# Side-chain replacements in an antibody Fv directed at rat CLEC9A

The target is the lectin domain of rat C-type lectin domain family 9 member A (CLEC9A): NGKSCYYAFDRWETWNNSKKSCLKEGDSLLQIDSKEEMEFINLSIWKLKGGYEYWVGVFQDGPSGSWFWEDGSSPLSDLLPTDRQLSASQICGYLKDHTLISDNCSNWKYFICE

The starting binder is an antibody Fv: VH: QVQLVQSGAEVKKPGSSVKVSCKASGGTFTPALISWVRQAPGQGLEWMGSILTNNNKTNYAQKFQGRVTITADESTSTAYMELSSLRSEDTAVYYCARTDEDNNQHWGQGTLVTVSS VL: DIQMTQSPSSVSASVGDRVTITCRASQGVGSFLNWYQQKPGKAPKLLIYAADDLQSGVPSRFSGSGSGTDFTLTISSLQPEDFATYYCQQYFKAPTFGQGTKVEIK

Backbone model:
């Protein structure tokens, strides 16, 4: 993206640990603010490894609650994570194959900082 | 409190294989990252590979790719590391380590594998 | 692979001394660095993760600092139980360890 550098980490971490890791680098977990940004990220990541799961900075405010980026803003409606039936106390979003998907924040995935 | 108990010491001939087990008790087995690290006598630590217990995805060090297989069995709370085509330089203590989702880390007691003709 | 080089190889110190161990990575690893303590015949013990985060149950006399390529482990006041070998370990890419620093009685 024009003013940001994106860095994908091919190390498994939970969502909270991914967030902490980004903050230690002076970054934050990836926030996707437009379809154009989504397309750019997917083209960049597709060249790295398709099919991998990457934590991003979107989370659900309680079970069945609204989705928020870490800065408090709401995701665009057509970029909302795909719902799954999850029985977890914390639900977070990850990127896979051009789609944001929900999962238990305690699961281990790669992650992207910006 | 999680405890990891590894299988006993083994003496192996060059060219053979060894499979070391690592049984977890005193906590939940999943989700966790289980890593295998070895230490040759008088030397430092060397990461061999890791497995995620929730989906069994593995990563291996390039040096061991093709010779190491790491598996996990949730029903017995046991992880395994198998190293094939053994050589004398594979003589080492092999450790398993478990990192849970809260960054708590526990190590097994180590398993000495001696490769000699 | 990222090579990790520790300095010094050994330290002779007395109880109460301040001990500093450094670790240099062959390329930048951000803050993705652990410090381990290992006593003879025992498994390693994680002391510090993410360069400066103290693991639960580890005494506050241990601290870590640094980012990128240069990292430091500090023991502010050495205790009898701290005589051990210390390893740094990067996890930015495939994990690799430093060669170790032995802290022993003067």
């Amino acid at each position: 993206n024009g003013k940001s550098c994106y860095y994908a980490f091919d190390r498994w971490e939970t969502w909270n640990n991914s967030k902490k890791s980004c903050l230690k680098e002076g970054d934050s977990l990836l926030q996707i603010d437009s379809k154009e940004e989504m397309e750019f990220i997917n083209l960049s990541i597709w060249k790295l490894k398709g099919g991998y799961e990457y934590w991003v900075g979107v989370f659900q405010d309680g079970p069945s609650g609204s989705w928020f980026w870490e800065d408090g803003s709401s995701p665009l409606s057509d970029l909302l994570p795909t719902d799954r039936q999850l029985s977890a106390s914390q639900i977070c979003g990850y990127l896979k194959d051009h789609t944001l998907i929900s999962d238990n924040c305690s699961n281990w995935k790669y992650f992207i900082c910006e | 409190q999680v405890q990891l108990v590894q299988s006993g010491a083994e003496v192996k001939k060059p060219g053979s294989s060894v499979k070391v087990s690592c049984k977890a008790s005193g906590g939940t087995f999943t989700p966790a990252l289980i890593s295998w690290v070895r230490q040759a006598p008088g030397q430092g630590l060397e990461w061999m590979g890791s497995i995620l217990t929730n989906n069994n995805k593995t990563n291996y060090a390039q040096k061991f790719q093709g010779r190491v297989t790491i598996t996990a069995d949730e029903s017995t709370s046991t992880a395994y590391m198998e190293l094939s085509s053994l050589r004398s330089e594979d003589t080492a203590v092999y450790y398993c380590a478990r990192t849970d989702e809260d960054n708590n880390q526990h190590w097994g007691q180590g398993t000495l594998v001696t490769v000699s003709s | 692979d990222i090579q990790m080089t520790q300095s010094p190889s050994s330290v002779s110190a007395s109880v109460g001394d301040r001990v500093t161990i450094t670790c240099r990575a062959s390329q930048g690893v951000g803050s993705f660095l652990n410090w381990y303590q290992q006593k003879p015949g025992k498994a390693p013990k994680l002391l510090i993760y993410a360069a400066d985060d103290l693991q639960s149950g580890v005494p506050s006399r241990f601290s870590g600092s640094g980012s990128g390529t240069d990292f430091t482990l500090t023991i502010s006041s050495l205790q009898p139980e701290d005589f051990a070998t210390y390893y740094c370990q990067q996890y930015f890419k495939a994990p690799t360890f430093g060669q170790g620093t032995k802290v022993e009685i003067k």

Numbering runs sequentially along each chain, without an antibody scheme. Binder residues are marked VH or VL, and unmarked residues belong to the target. All structures and binding effects are model predictions, which experiments might not reproduce.

The site comprises loops (Asp10 to Thr14, Ser106 to Trp108), strand residues Tyr7 and Phe9, and helical residues Asn17, Lys20, Lys24 and Glu25. VH covers Trp12 and Trp108, while VL faces Phe9, Arg11 and the lysines. Each variant is made from, and compared with, the best design so far, called the parent sequence.

## VH L33V and VL Y91T

VH Leu33 rests against Trp12 and Trp108, and VL Tyr91 against Arg11. Shortening both is predicted to destabilize the complex. The variant cannot be placed reliably on the target, so a loss of packing surface is only a possible explanation.

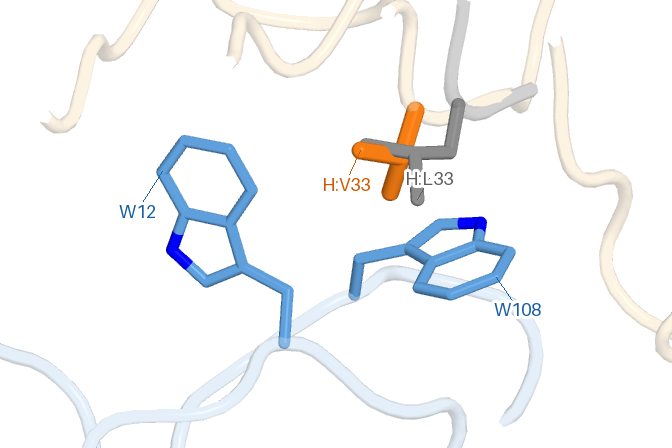
VH L33V beside Trp12 and Trp108, with the old side chain gray, the new one orange and target residues blue. In every panel, a dashed line is a polar contact in that particular model; the discussion ignores those that don't recur across predictions.

## VL S31D and VL F92L

VL Ser31 touches Lys24 and hydrogen bonds through its backbone to Glu25, while VL Phe92 meets Phe9. The variant scores far below the parent sequence, and its binding geometry is uncertain. Aspartate might repel Glu25, or leucine might fit poorly beside Phe9.

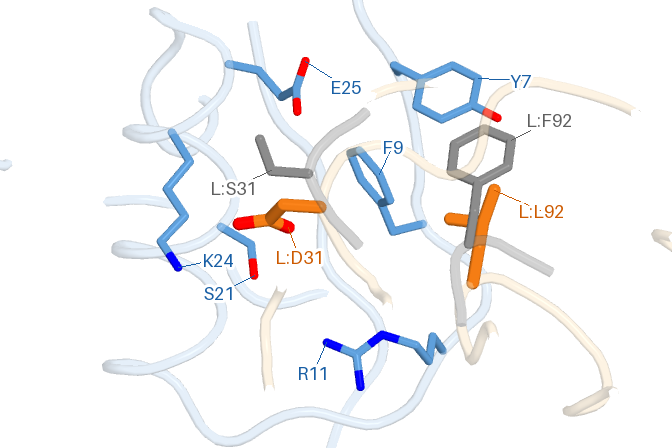
VL S31D and F92L with Phe9, Arg11, Lys24 and Glu25.

## VH N59I and VL Y91W

VH Asn59 lies against Trp12, and VL Tyr91 against Arg11. The predicted effect of these more hydrophobic replacements is strongly negative. No dependable model of the complex emerges to show whether the lost amide or the larger ring is responsible.

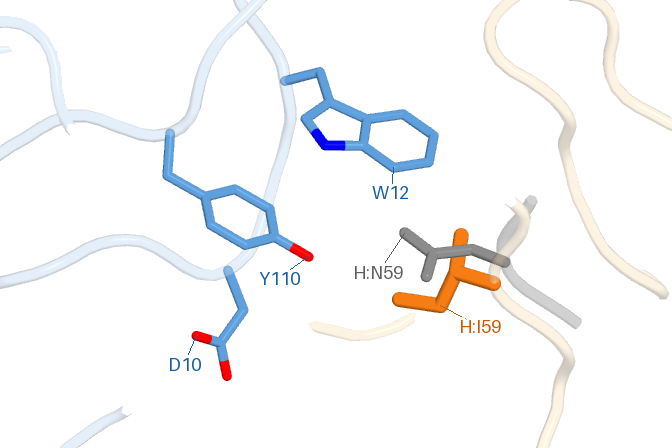
VH N59I with Asp10, Trp12 and Tyr110.

## VH E101R and VL Y91N

These replacements reverse the charge of VH Glu101, which contacts Ser106, and remove the VL Tyr91 ring from Arg11. The variant scores below the parent sequence, which remains the starting design. Its contacts cannot be assigned with confidence, although asparagine plausibly offers Arg11 less surface than tyrosine does.

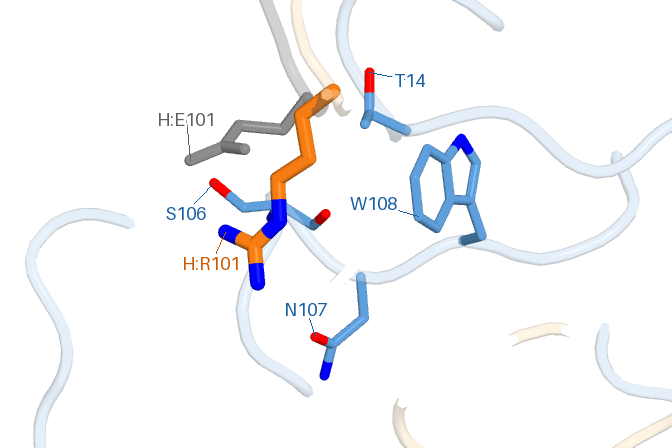
VH E101R with Thr14, Ser106, Asn107 and Trp108.

## VH N54H and VL G30Y

VH Asn54 only grazes Asn107, and VL Gly30 scarcely reaches Glu25. Introducing rings at both positions is predicted to stabilize the complex, and this variant becomes the parent sequence. VH His54 now packs against Asn107, and VL Tyr30 against Phe9 and Glu25. Both appear to fill unused space at the edge of the interface, though their contributions cannot be separated.

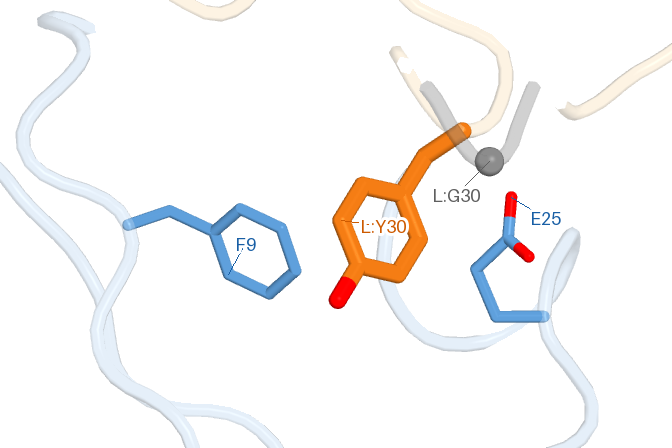
VL G30Y with Phe9 and Glu25.

## VH L52P and VH H54E

In CDR-H2, VH Leu52 contacts Trp12 and Trp108, and VH His54 contacts Asn107. The predicted effect of the pair is negative. Proline still touches both tryptophans, while glutamate keeps Asn107 and hydrogen bonds to the Trp108 backbone. Other hydrogen bonds appear, but VH Asn59 leaves Trp12 and VL Tyr30 leaves Phe9. The polar gains may not compensate for disturbed packing.

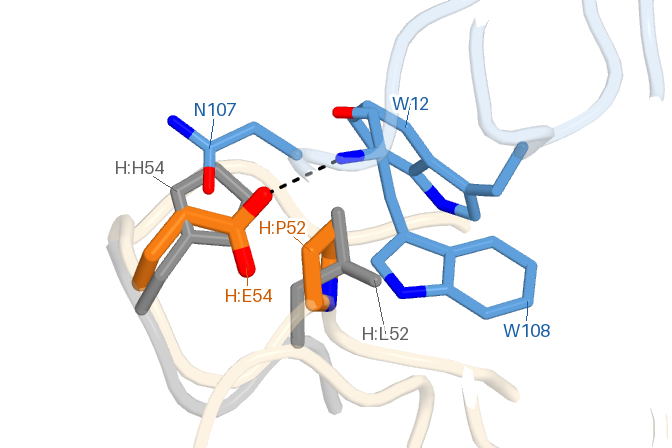
VH L52P and H54E with Trp12, Asn107 and Trp108.

## VH L52P and VH H54Q

Proline again replaces the leucine on the tryptophans, now with neutral glutamine in place of the histidine on Asn107. This variant scores below the parent sequence. Proline retains both tryptophan contacts, VH Gln54 hydrogen bonds to Asn107, and VH Glu101 does so to Ser106. Charge at VH position 54 cannot explain both results. The shared proline may constrain the loop unfavorably, although both variants also lose histidine.

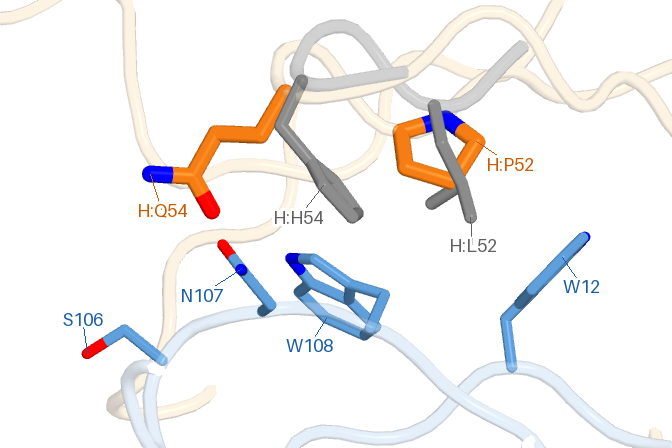
VH L52P and H54Q with Trp12, Ser106, Asn107 and Trp108.

## VH L33I and VL Y91W

VH Leu33 spans both tryptophans, and VL Tyr91 now holds Arg11 through packing and a backbone hydrogen bond. The replacements are predicted to destabilize the complex substantially. Yet these interactions persist, VL Trp91 also reaches Glu13, and VL Tyr49 hydrogen bonds to that glutamate. The contacts do not explain the loss, but both variants carrying VL Trp91 fare very poorly, suggesting that indole is hard to accommodate.

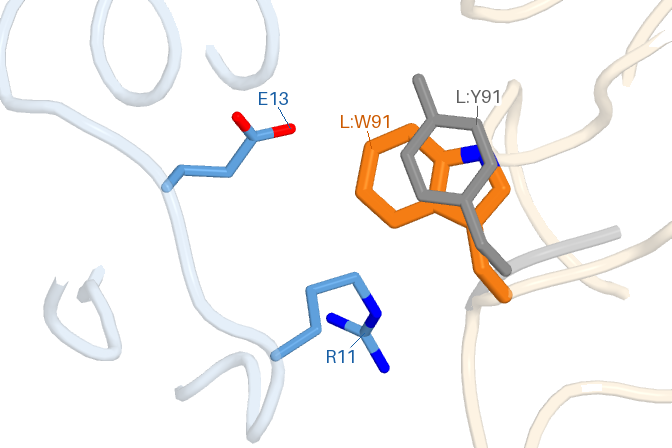
VL Y91W with Arg11 and Glu13.

## VH L52V and VH T58R

VH Leu52 sits on both tryptophans, whereas VH Thr58 has only marginal contact with Trp12. The predicted effect is negative. Valine still reaches both rings, arginine remains peripheral, and VL Ser31 loses Lys24. The shorter, β-branched valine may pack less snugly, though a cost from arginine cannot be excluded.

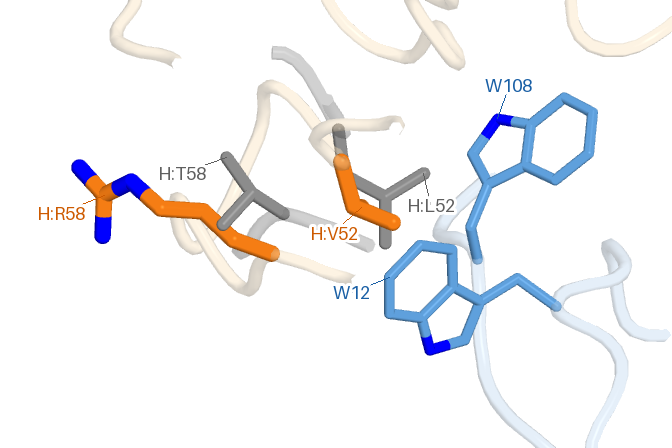
VH L52V and T58R with Trp12 and Trp108.

## VH L33V and VH L52V

Here the two leucines that share Trp12 and Trp108 are shortened together. The variant scores far below the parent sequence. VH Val52 keeps both contacts, but VH Val33 no longer reaches Trp12. Trimming both side chains probably leaves the indole rings inadequately covered.

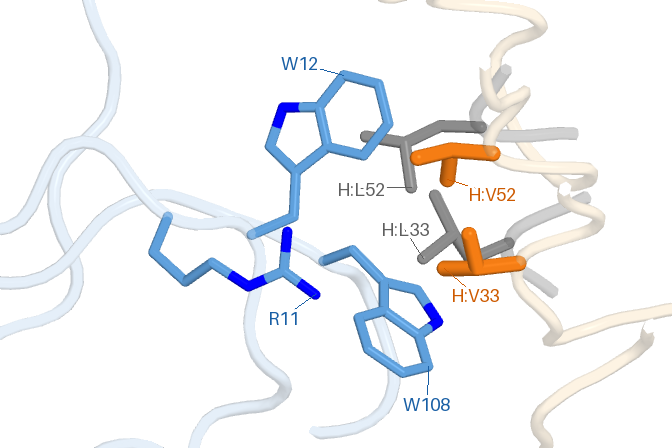
VH L33V and L52V with Arg11, Trp12 and Trp108.

## VL D53W and VL Y91V

In the parent sequence, VL Asp53 forms a salt bridge with Lys24, and VL Tyr91 engages Arg11. Replacing them is predicted to destabilize the complex. Tryptophan lies along Lys20 and Lys24 without balancing their charge, and valine preserves the Arg11 interactions. Meanwhile, VH Glu101 loses Ser106, and VH Asn103 loses its hydrogen bond to Asn17. The missing salt bridge, the missing tyrosine ring and the loosened CDR-H3 could all contribute.

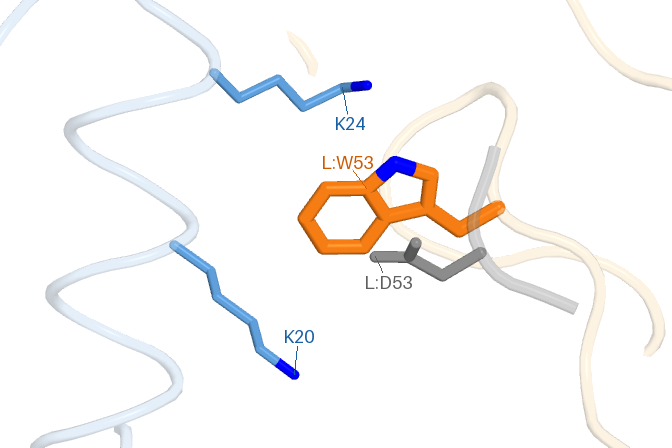
VL D53W with Lys20 and Lys24.

## VH L52W and VL A50D

VH Leu52 adjoins the tryptophan pair, and VL Ala50 abuts Lys24. Enlarging both has a strongly negative predicted effect, and the model finds no trustworthy arrangement of the partners. Crowding at either position might outweigh any attraction between aspartate and lysine.

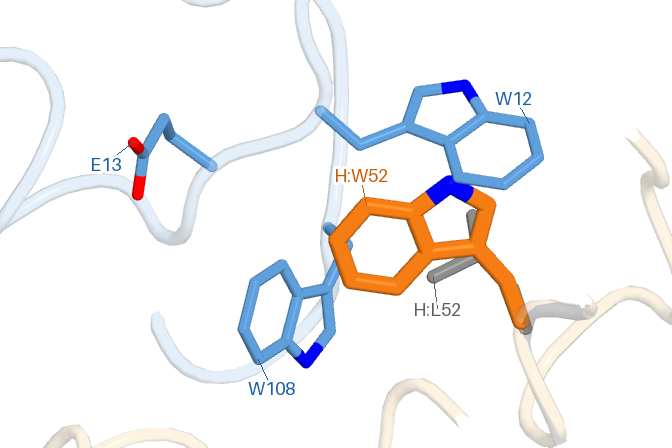
VH L52W laid onto the pose of the parent sequence, with Trp12, Glu13 and Trp108.

## VL F32A and VL F92N

VL Phe32 contacts Phe9, Ser21 and Phe111, and VL Phe92 also meets Phe9. With both rings removed, the variant scores far above the parent sequence and takes its place. VL Ala32 packs against Arg11 and VL Asn92 hydrogen bonds to it, while VL Tyr91 gives up its backbone bond to that residue. Smaller side chains may relieve crowding and give the arginine a more suitable polar neighbor, but neither replacement can be credited alone.

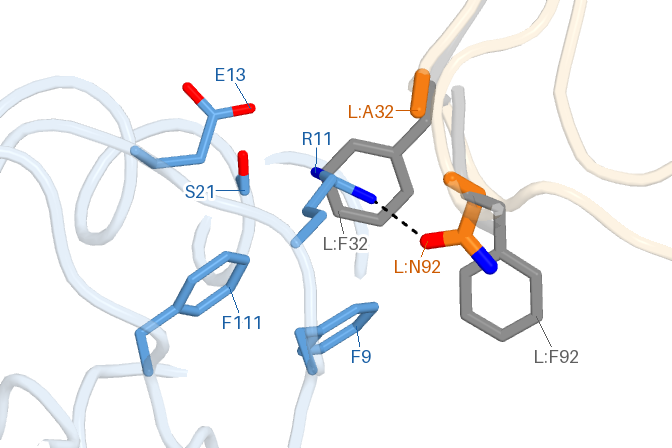
VL F32A and F92N with Phe9, Arg11, Ser21 and Phe111.

## VH L33I and VL N92M

VH Leu33 contacts both tryptophans, and the recently introduced VL Asn92 bonds to Arg11. The predicted effect of replacing them is negative. Methionine exchanges that hydrogen bond for contact with Phe9. Isoleucine keeps both tryptophans, although VH Lys57 loses Trp12. This fits a preference for a polar residue at VL position 92, but altered branching at VH position 33 could also matter.

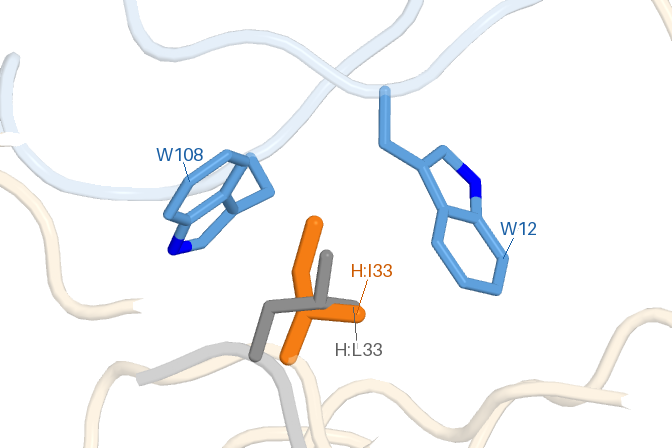
VH L33I with Trp12 and Trp108.

## VH P31Q and VH N59E

VH Pro31 lies against Ser106 and Trp108, and VH Asn59 against Trp12. The variant scores about level with the parent sequence, which is retained. VH Gln31 trades its packing for a backbone hydrogen bond to Trp108, while VH Glu59 keeps Trp12 and hydrogen bonds to Tyr110. Gains and losses may cancel, or both positions may be tolerant.

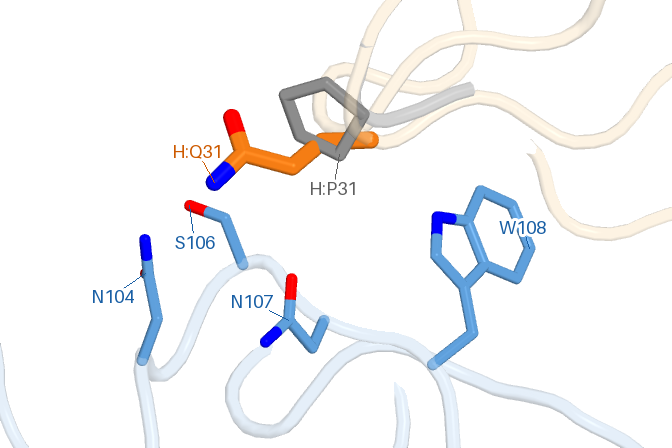
VH P31Q with Asn104, Ser106, Asn107 and Trp108.

## The resulting design and the preferences of the site

The best design carries VH N54H with VL G30Y, F32A and F92N. It scores far above the starting design, and its interface is modelled with confidence.

Its sequence is: VH: QVQLVQSGAEVKKPGSSVKVSCKASGGTFTPALISWVRQAPGQGLEWMGSILTHNNKTNYAQKFQGRVTITADESTSTAYMELSSLRSEDTAVYYCARTDEDNNQHWGQGTLVTVSS VL: DIQMTQSPSSVSASVGDRVTITCRASQGVYSALNWYQQKPGKAPKLLIYAADDLQSGVPSRFSGSGSGTDFTLTISSLQPEDFATYYCQQYNKAPTFGQGTKVEIK

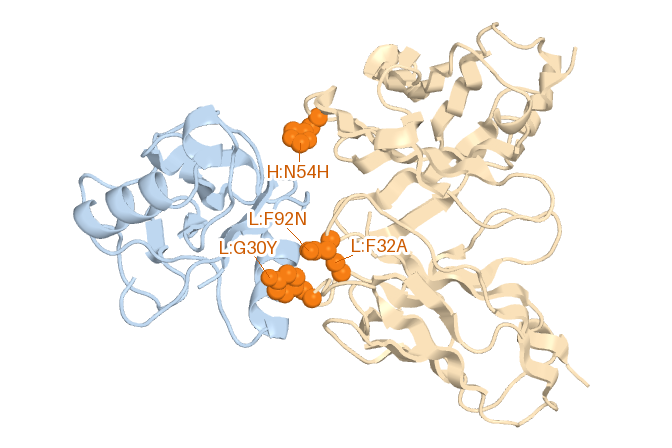
The final complex, with the target pale blue, the binder pale orange and side chains that differ from the start as orange spheres.

Over Trp12 and Trp108, the predictions favor leucine at VH positions 33 and 52. Around Arg11, they favor VL Tyr91 together with a small residue at VL position 32 and a hydrogen-bonding amide at VL position 92. Rings at VH position 54 and VL position 30 extend the interface over Asn107 and Phe9, respectively, while VL Asp52 and Asp53 complement Lys24, the latter also pairing with Lys20.

Because every replacement is tested in a pair, the cautions are provisional. The predictions disfavor shortening, rebranching or enlarging the two VH leucines, replacing VL Tyr91, and trading VL Asp53 for a hydrophobic ring. They also give no support to extra aspartates at VL positions 31 and 50, or to gaining hydrogen bonds at the expense of packing on the tryptophans.